The target is a STAS domain-containing protein from Burkholderiales.

Target sequence: MPDSLDTLQSLTSLTVHNATSALEQGLDAIRSGQTKFDLRNVKAVDSAAVSVMLTWQRAAQDAGGVLELKNLPNNLKNLTKLYGVCSLVSSTLTAEDCGSAGGHAERSPSDLHHH

Starting nanobody sequence: EVQLVESGGGLVQPGGSLTLSCAASGSTSSIFLTAWYRQAPGKKRELVAEIAKSGRIYYMDSVKGRFTISRDNAKNSVYLQMNSLRAEDTAVYYCAALTLNPNGEFIYHWGQGTLVTVSS

A model of the two together, with the target as the first chain:
């Protein structure tokens, strides 16, 4: 059963074709006080997914809040690894989720989730 | 390319009013939202208000009821009506526009800012 307060759980894609709609849906939720997006149903992705997730994170930070992206499917996790932004898009992803540790520039997750 | 030009800043007494304007030019059909930010000396830049292409509007809590954001699509302009101004509203106000390029990247464009000074 989808959470009636998590309108993003209905998303099945994050691609260039729905990036605008996905961004607006997320911004509306963030501005209404939502702090957690469950992305378990996202199946189709392309590079726009990274930009949408980063823009959601920036929007939350600009409003003084925190946004947690939960239940990222493997296709999204893999895409965040490819662009080197894994820990920046979600604090729930570990170094193991993001691939090899140590050779990648380490970044404080708090910089993404604080002002 | 999108270019933004702010205008309407100035010196005003507490309780007074100002209207800020943000005129957009260039590839304005690519704009999905326009926002006003402000930055006071020594403070972080903060989101004041935004208006999306869809018509969705947001205000920060401290300006609700005093500020009104609006859009005139024919003039490619966004306005911030600021009423009941207070000393803490003193800042440089920046217009920002968010666009989506064909590669699916969201890009912010910024104006140069307009100074609002609220002083008794």
């Amino acid at each position: 059963m989808p959470d009636s307060l998590d309108t993003l759980q209905s998303l099945t894609s994050l691609t260039v074709h729905n990036a605008t709609s996905a961004l607006e849906q997320g911004l509306d939720a963030i501005r209404s006080g939502q702090t957690k997006f469950d992305l378990r149903n996202v199946k189709a992705v392309d590079s726009a997914a990274v930009s949408v997730m980063l823009t959601w994170q920036r929007a939350a930070q600009d409003a003084g809040g925190v946004l947690e992206l939960k239940n990222l499917p493997n296709n999204l996790k893999n895409l965040t690894k490819l662009y080197g932004v894994c820990s920046l898009v979600s604090s729930t992803l570990t170094a193991e989720d993001c691939g090899s540790a140590g050779g990648h520039a380490e970044r404080s997750p708090s910089d993404l989730h604080h002002h | 390319e999108v270019q933004l030009v702010e205008s309407g800043g100035g010196l005003v007494q507490p309780g007074g009013s100002l209207t800020l304007s943000c005129a957009a030019s260039g590839s304005t059909s690519s704009i999905f939202l326009t926002a006003w930010y402000r930055q006071a000396p020594g403070k972080k830049r903060e989101l004041v208000a935004e208006i999306a292409k869809s018509g969705r509007i947001y205000y920060m809590d401290s300006v609700k009821g005093r500020f009104t954001i609006s859009r005139d699509n024919a003039k490619n302009s966004v306005y911030l009506q600021m009423n009941s101004l207070r000393a803490e509203d003193t800042a440089v106000y920046y217009c920002a526009a968010l666009t989506l390029n064909p590669n699916g990247e969201f890009i912010y464009h910024w104006g140069q800012g307009t100074l609002v000074t609220v002083s008794s």

All structures and binding changes here come from a model that predicts and scores each interface, not from measurement.

## Candidate 1: position 56

Q: In the starting design, our first template, the binder's CDR2 residue Arg56 forms a salt bridge with target Glu24 and lies against Leu27 and Asp28, near the like-charged Arg31. What does histidine in place of Arg56 do?

A: It is predicted to bind far worse, with no reliable pose. Histidine, shorter and mostly neutral, probably cannot keep the salt bridge.

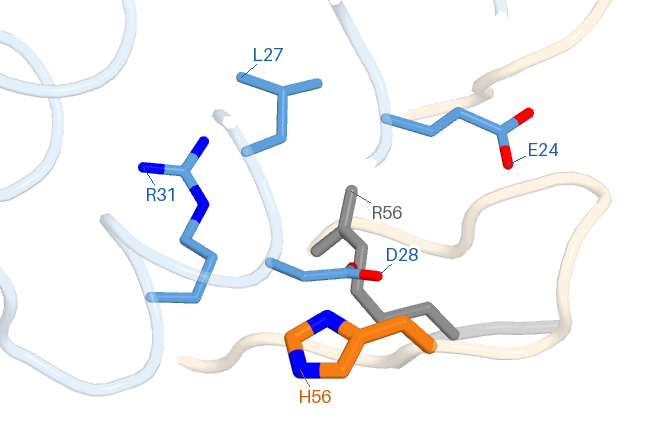
Histidine (orange) in place of Arg56 (gray), with target Glu24, Leu27, Asp28 and Arg31 (blue). In every panel, a dashed line is a polar contact in that particular model; some don't hold up in repeat predictions, and the text doesn't count them.

## Candidate 2: positions 56 and 102

Q: Binder Pro102, in CDR3, grazes target Val16. What about tyrosine in place of Pro102, with alanine in place of the salt-bridging Arg56?

A: The pair is far inferior by the score and cannot be placed with confidence. Losing the salt bridge is a plausible cause, though tyrosine may contribute.

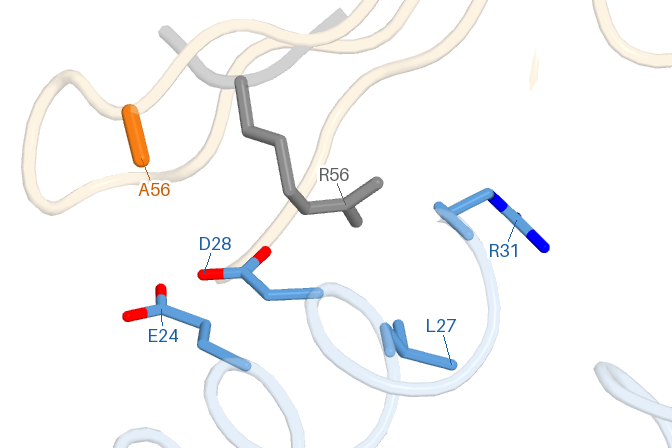
Alanine in place of Arg56, with target Glu24, Leu27, Asp28 and Arg31.

## Candidate 3: position 103

Q: Binder Asn103, in CDR3, just reaches target Ser47. Does serine in place of Asn103 matter?

A: Predicted binding is about the same, and the template stays. Serine makes the same faint contact, suggesting a peripheral position, while binder Phe106 gains contact with target Thr20.

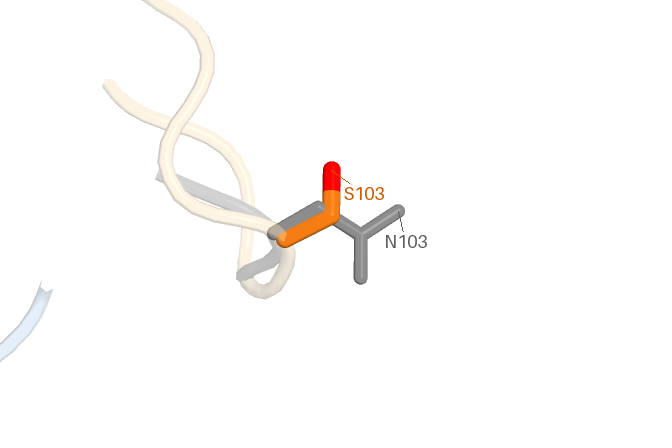
Serine in place of Asn103, with no target residue close enough to draw.

## Candidate 4: position 50

Q: Binder Glu50, in CDR2, forms a salt bridge with target Arg31. How does histidine in place of Glu50 fare?

A: It is computed to be highly unfavorable, leaving the pose uncertain. Target Arg31 probably needs a negative partner, especially with binder Arg56 nearby.

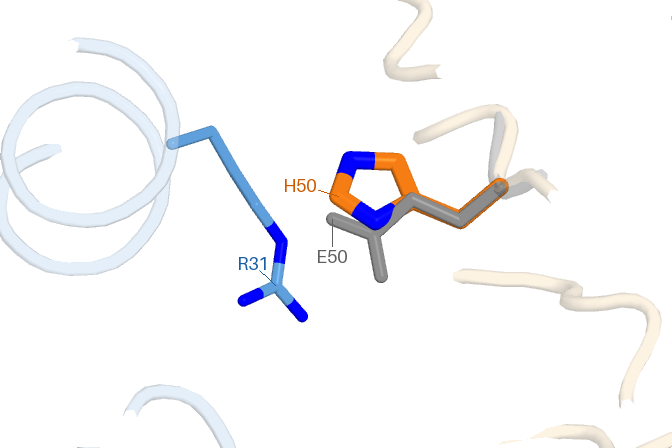
Histidine in place of Glu50, overlaid on the template's pose beside target Arg31.

## Candidate 5: positions 52 and 58

Q: In the binder's CDR2, Ala52 brushes target Glu24 and Tyr58 rests on target Arg31. What follows from histidine in place of Ala52 and aspartate in place of Tyr58?

A: Much worse binding is predicted, without a dependable pose. Crowding at 52 or lost ring packing at 58 could be responsible.

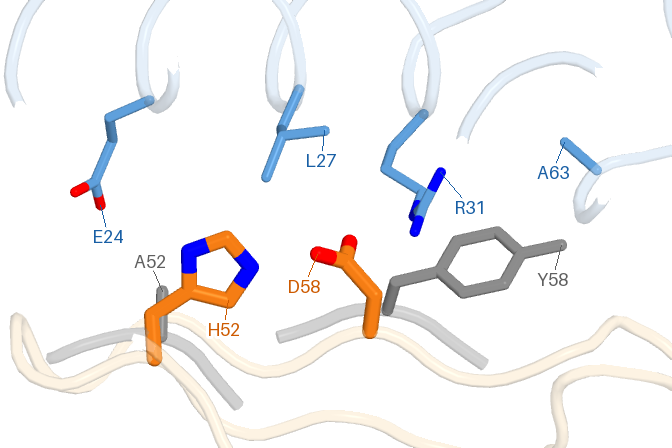
Histidine in place of Ala52 and aspartate in place of Tyr58, with target Glu24, Leu27, Arg31 and Ala63.

## Candidate 6: position 54

Q: Binder Ser54, in CDR2, lightly touches target Glu24. What does valine in place of Ser54 bring?

A: This candidate is predicted to bind better and becomes the template. Valine packs against target Glu24, probably covering the nonpolar stem of its side chain, and binder Phe106 adds contact with target Thr20.

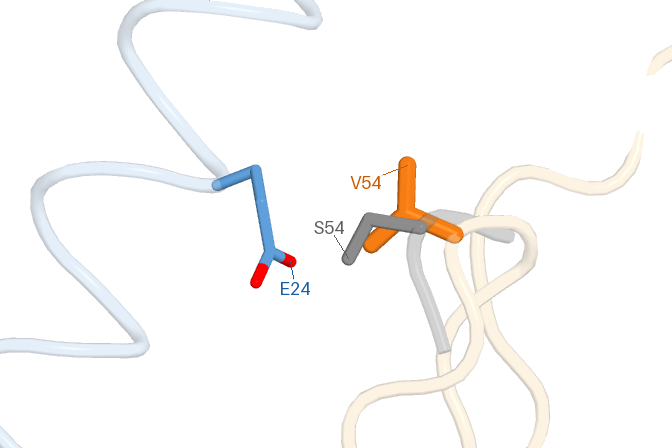
Valine in place of Ser54, beside target Glu24.

## Candidate 7: positions 52 and 54

Q: Binder Ala52 skims target Glu24, while Val54 sits against it. What about histidine in place of Ala52 and arginine in place of Val54?

A: By the score, the pair is inferior. His52 meets target Leu27, but Arg54 hardly touches Glu24. Binder framework residue Leu47 loses contact with target Asp62, and binder Arg56 is no longer close to target Arg31. The lost packing may outweigh any eased repulsion.

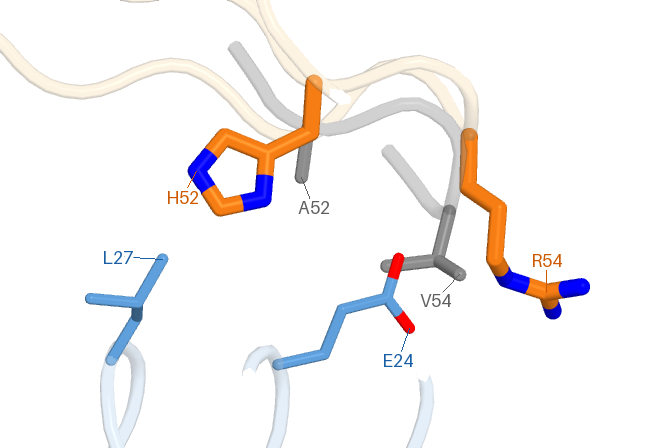
Histidine in place of Ala52 and arginine in place of Val54, with target Glu24 and Leu27.

## Candidate 8: position 104

Q: Binder Gly104, in CDR3, grazes target Val16, Ala48 and Ser51. How does valine in place of Gly104 compare?

A: The substitution is computed to be unfavorable. Valine packs against target Val16 and Ala48, so the contacts do not explain the result. The loop may need glycine's backbone freedom.

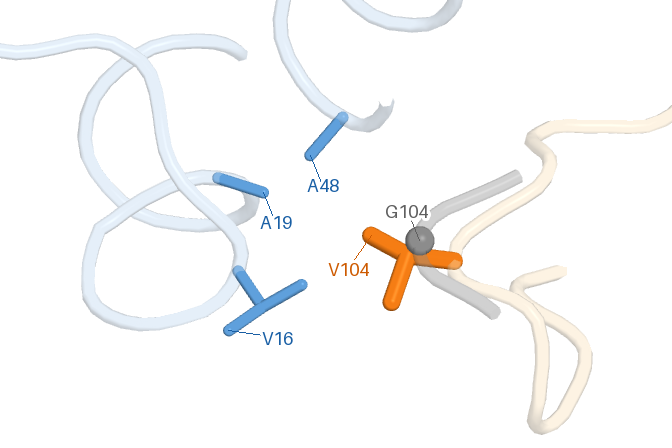
Valine in place of Gly104, with target Val16, Ala19 and Ala48.

## Candidate 9: position 58

Q: Binder Tyr58 lies against target Arg31. What happens with arginine in place of Tyr58?

A: It is predicted to bind far worse, and no trustworthy pose emerges. The ring is lost, and the added positive charge may repel target Arg31.

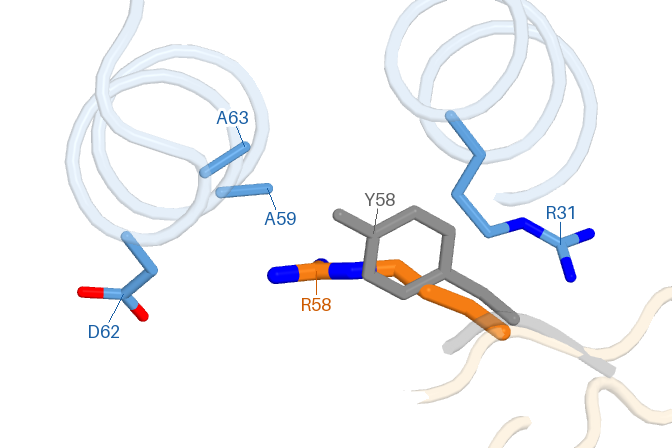
Arginine in place of Tyr58, with target Arg31, Ala59, Asp62 and Ala63.

## Candidate 10: position 106

Q: Binder Phe106, in CDR3, nestles among target Ala19, Thr20, Leu23, Ser51 and Val52, with a backbone hydrogen bond to Ser51. What does leucine in place of Phe106 do?

A: Leucine is far inferior by the score, with no settled pose. Although hydrophobic, it probably cannot fill this space between helices as the ring does.

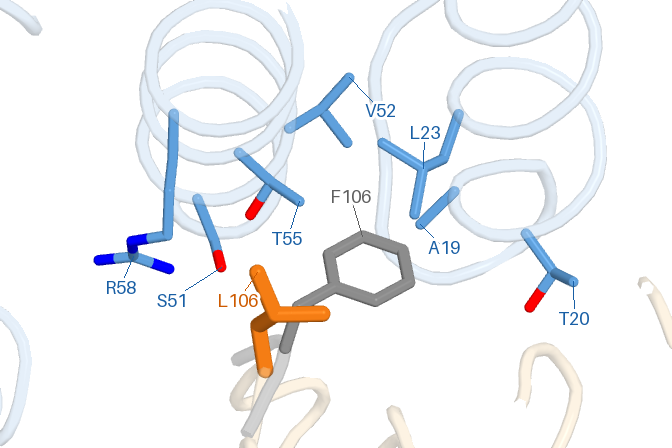
Leucine in place of Phe106, overlaid on the template's pose with target Ala19, Thr20, Leu23, Ser51, Val52 and Thr55.

## Candidate 11: position 54

Q: Binder Val54 packs against target Glu24. What does arginine in place of Val54 do alone?

A: Worse binding is predicted, as in candidate 7. Arg54 only grazes target Glu24. Binder Arg56 gains a salt bridge to target Asp28 but loses packing on Glu24, and binder Arg45 nears the like-charged target Arg58. Position 54 seems to reward compact packing over complementary charge.

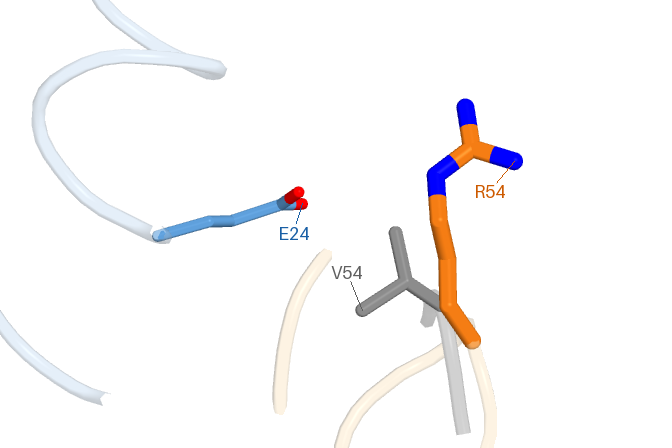
Arginine in place of Val54, beside target Glu24.

## Candidate 12: positions 100 and 103

Q: In the binder's CDR3, Leu100 rests on target Ala19 and Asn103 brushes target Ser47. What about phenylalanine in place of Leu100 with arginine in place of Asn103?

A: The pair is computed to be favorable, and both enter the template. Phe100 spreads across target Val16, Ala19 and Thr20, while Arg103 only brushes Ser47. The ring's wider coverage is a plausible reason, but neither substitution is tested alone.

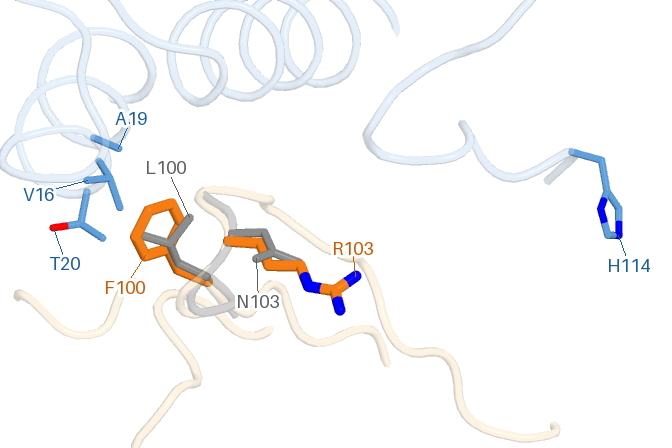
Phenylalanine in place of Leu100 and arginine in place of Asn103, with target Val16, Ala19, Thr20 and His114.

## Candidate 13: position 33

Q: Binder Leu33, in CDR1, just reaches target Leu27. How does methionine in place of Leu33 fare?

A: It is predicted to bind much worse, with an uncertain pose. So faint a contact does not explain this; leucine may brace the neighboring binder loops.

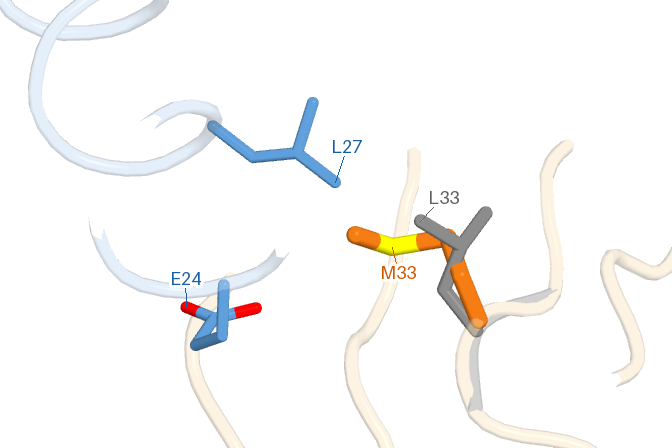
Methionine in place of Leu33, overlaid on the template's pose with target Glu24 and Leu27.

## Candidate 14: position 56

Q: Binder Arg56 lies along target Glu24, Leu27 and Asp28, forming a salt bridge with Glu24. What is the effect of lysine in place of Arg56?

A: Lysine is computed to be highly unfavorable and yields no reliable pose. Charge alone seems insufficient. Arginine's flat, hydrogen-bonding guanidinium group, also absent from histidine and alanine, probably matters.

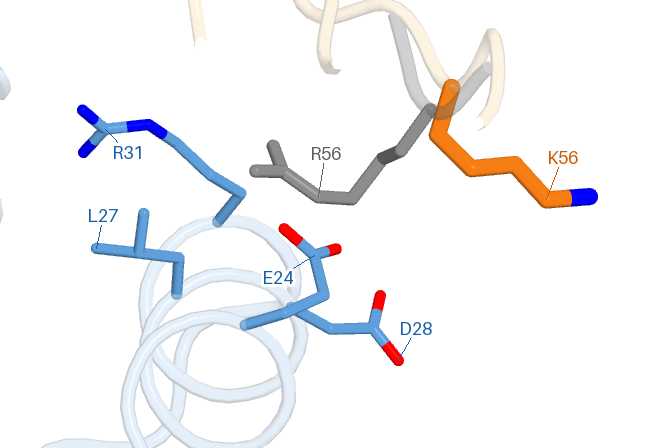
Lysine in place of Arg56, overlaid on the template's pose with target Glu24, Leu27, Asp28 and Arg31.

## Candidate 15: position 58

Q: Binder Tyr58 leans on target Arg31. What does aspartate in place of Tyr58 do alone?

A: By the score it is far inferior, and its placement is unresolved. A charge opposite to that of target Arg31 apparently cannot make up for tyrosine's reach and packing.

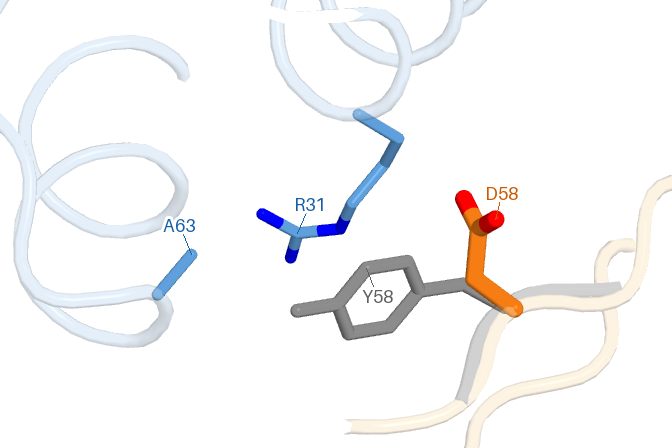
Aspartate in place of Tyr58, overlaid on the template's pose with target Arg31 and Ala63.

## Candidate 16: position 58

Q: At the same contact with target Arg31, what about phenylalanine in place of binder Tyr58?

A: Far worse binding is predicted, again without a dependable pose. All three replacements lack tyrosine's hydroxyl, suggesting that it matters, though the modelled contacts do not show why.

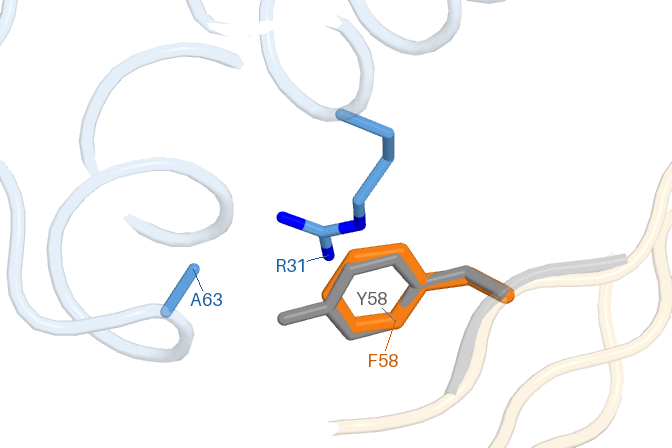
Phenylalanine in place of Tyr58, overlaid on the template's pose with target Arg31 and Ala63.

## Candidate 17: positions 33 and 108

Q: Binder Leu33 skims target Leu27, and binder Tyr108, in CDR3, packs against target Arg58. What follows from tryptophan in place of Leu33 and leucine in place of Tyr108?

A: The combination is computed to be very unfavorable and cannot be confidently positioned. Tryptophan may crowd its neighbors, or leucine may poorly replace a ring against arginine.

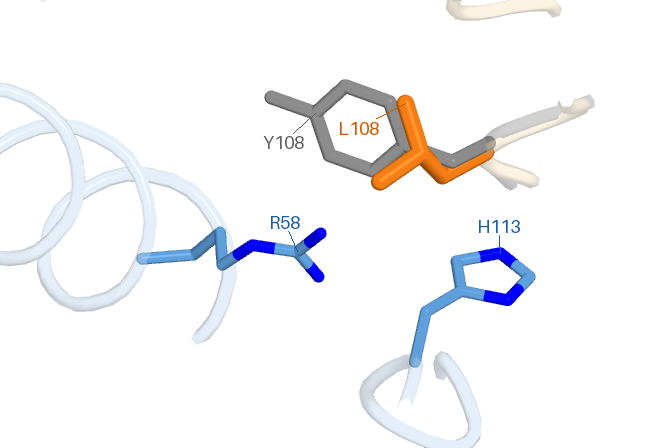
Leucine in place of Tyr108, overlaid on the template's pose with target Arg58 and His113.

## Candidate 18: positions 100 and 108

Q: Binder Phe100 covers target Val16, Ala19 and Thr20, and binder Tyr108 meets target Arg58. How do isoleucine in place of Phe100 and phenylalanine in place of Tyr108 fare?

A: Together they are far inferior by the score, with no trustworthy pose. The cause could be the lost ring at 100, the lost hydroxyl at 108, or both.

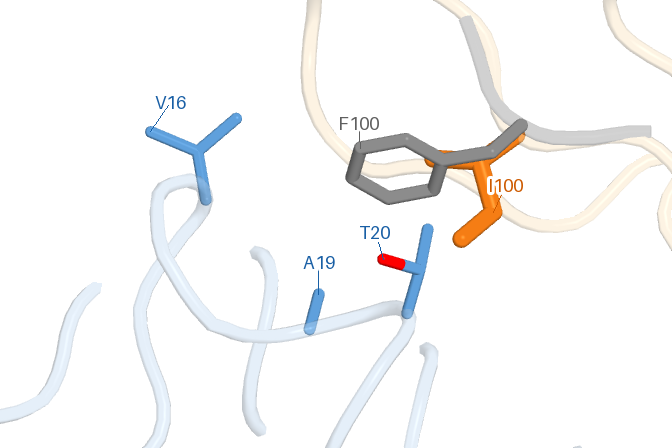
Isoleucine in place of Phe100, overlaid on the template's pose with target Val16, Ala19 and Thr20.

## Candidate 19: position 32

Q: Binder Phe32, in CDR1, rests on target Thr20. What does valine in place of Phe32 do?

A: Valine is superior by the score and joins the template. It also rests on target Thr20, so the contacts leave the gain unexplained. A smaller side chain may fit more easily beside binder Phe100.

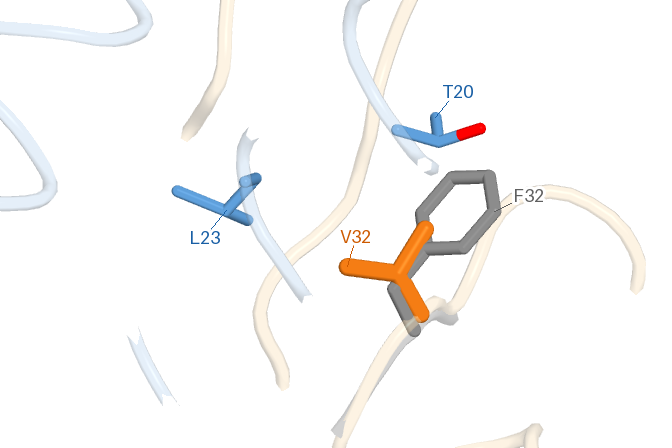
Valine in place of Phe32, with target Thr20 and Leu23.

## What the predictions favor

Candidate 19 is the best design overall and is predicted to bind far better than the start. It carries Val32, Val54, Phe100 and Arg103, and its interface is modelled with confidence.

Final sequence: EVQLVESGGGLVQPGGSLTLSCAASGSTSSIVLTAWYRQAPGKKRELVAEIAKVGRIYYMDSVKGRFTISRDNAKNSVYLQMNSLRAEDTAVYYCAALTFNPRGEFIYHWGQGTLVTVSS

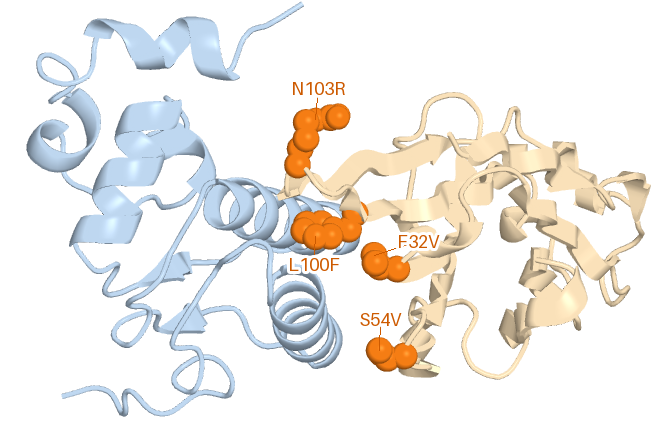
The final complex, with the target pale blue, the binder pale orange and side chains that differ from the start as orange spheres.

Against the target's charged helical stretch from Glu24 to Arg31, the predictions favor a precise CDR2: glutamate at 50 and arginine at 56 for salt bridges, tyrosine at 58 against Arg31, and a compact valine at 54.

On the less polar surface around target Val16, Ala19, Leu23 and Val52, they favor phenylalanine at binder position 106 and probably at 100, where it is tested only alongside Arg103. Binder Val32 suits target Thr20. Binder Tyr108 on target Arg58, binder Leu98 on target Thr55, and the hydrogen bond from binder Tyr37 to target Asp62 complete the modelled interface, though none is varied alone.

The predictions disfavor arginine at binder position 54 and valine in place of Gly104. They also warn against seemingly conservative substitutions in the binder: methionine at 33, lysine at 56, phenylalanine at 58 and leucine at 106 each carry a large computed cost.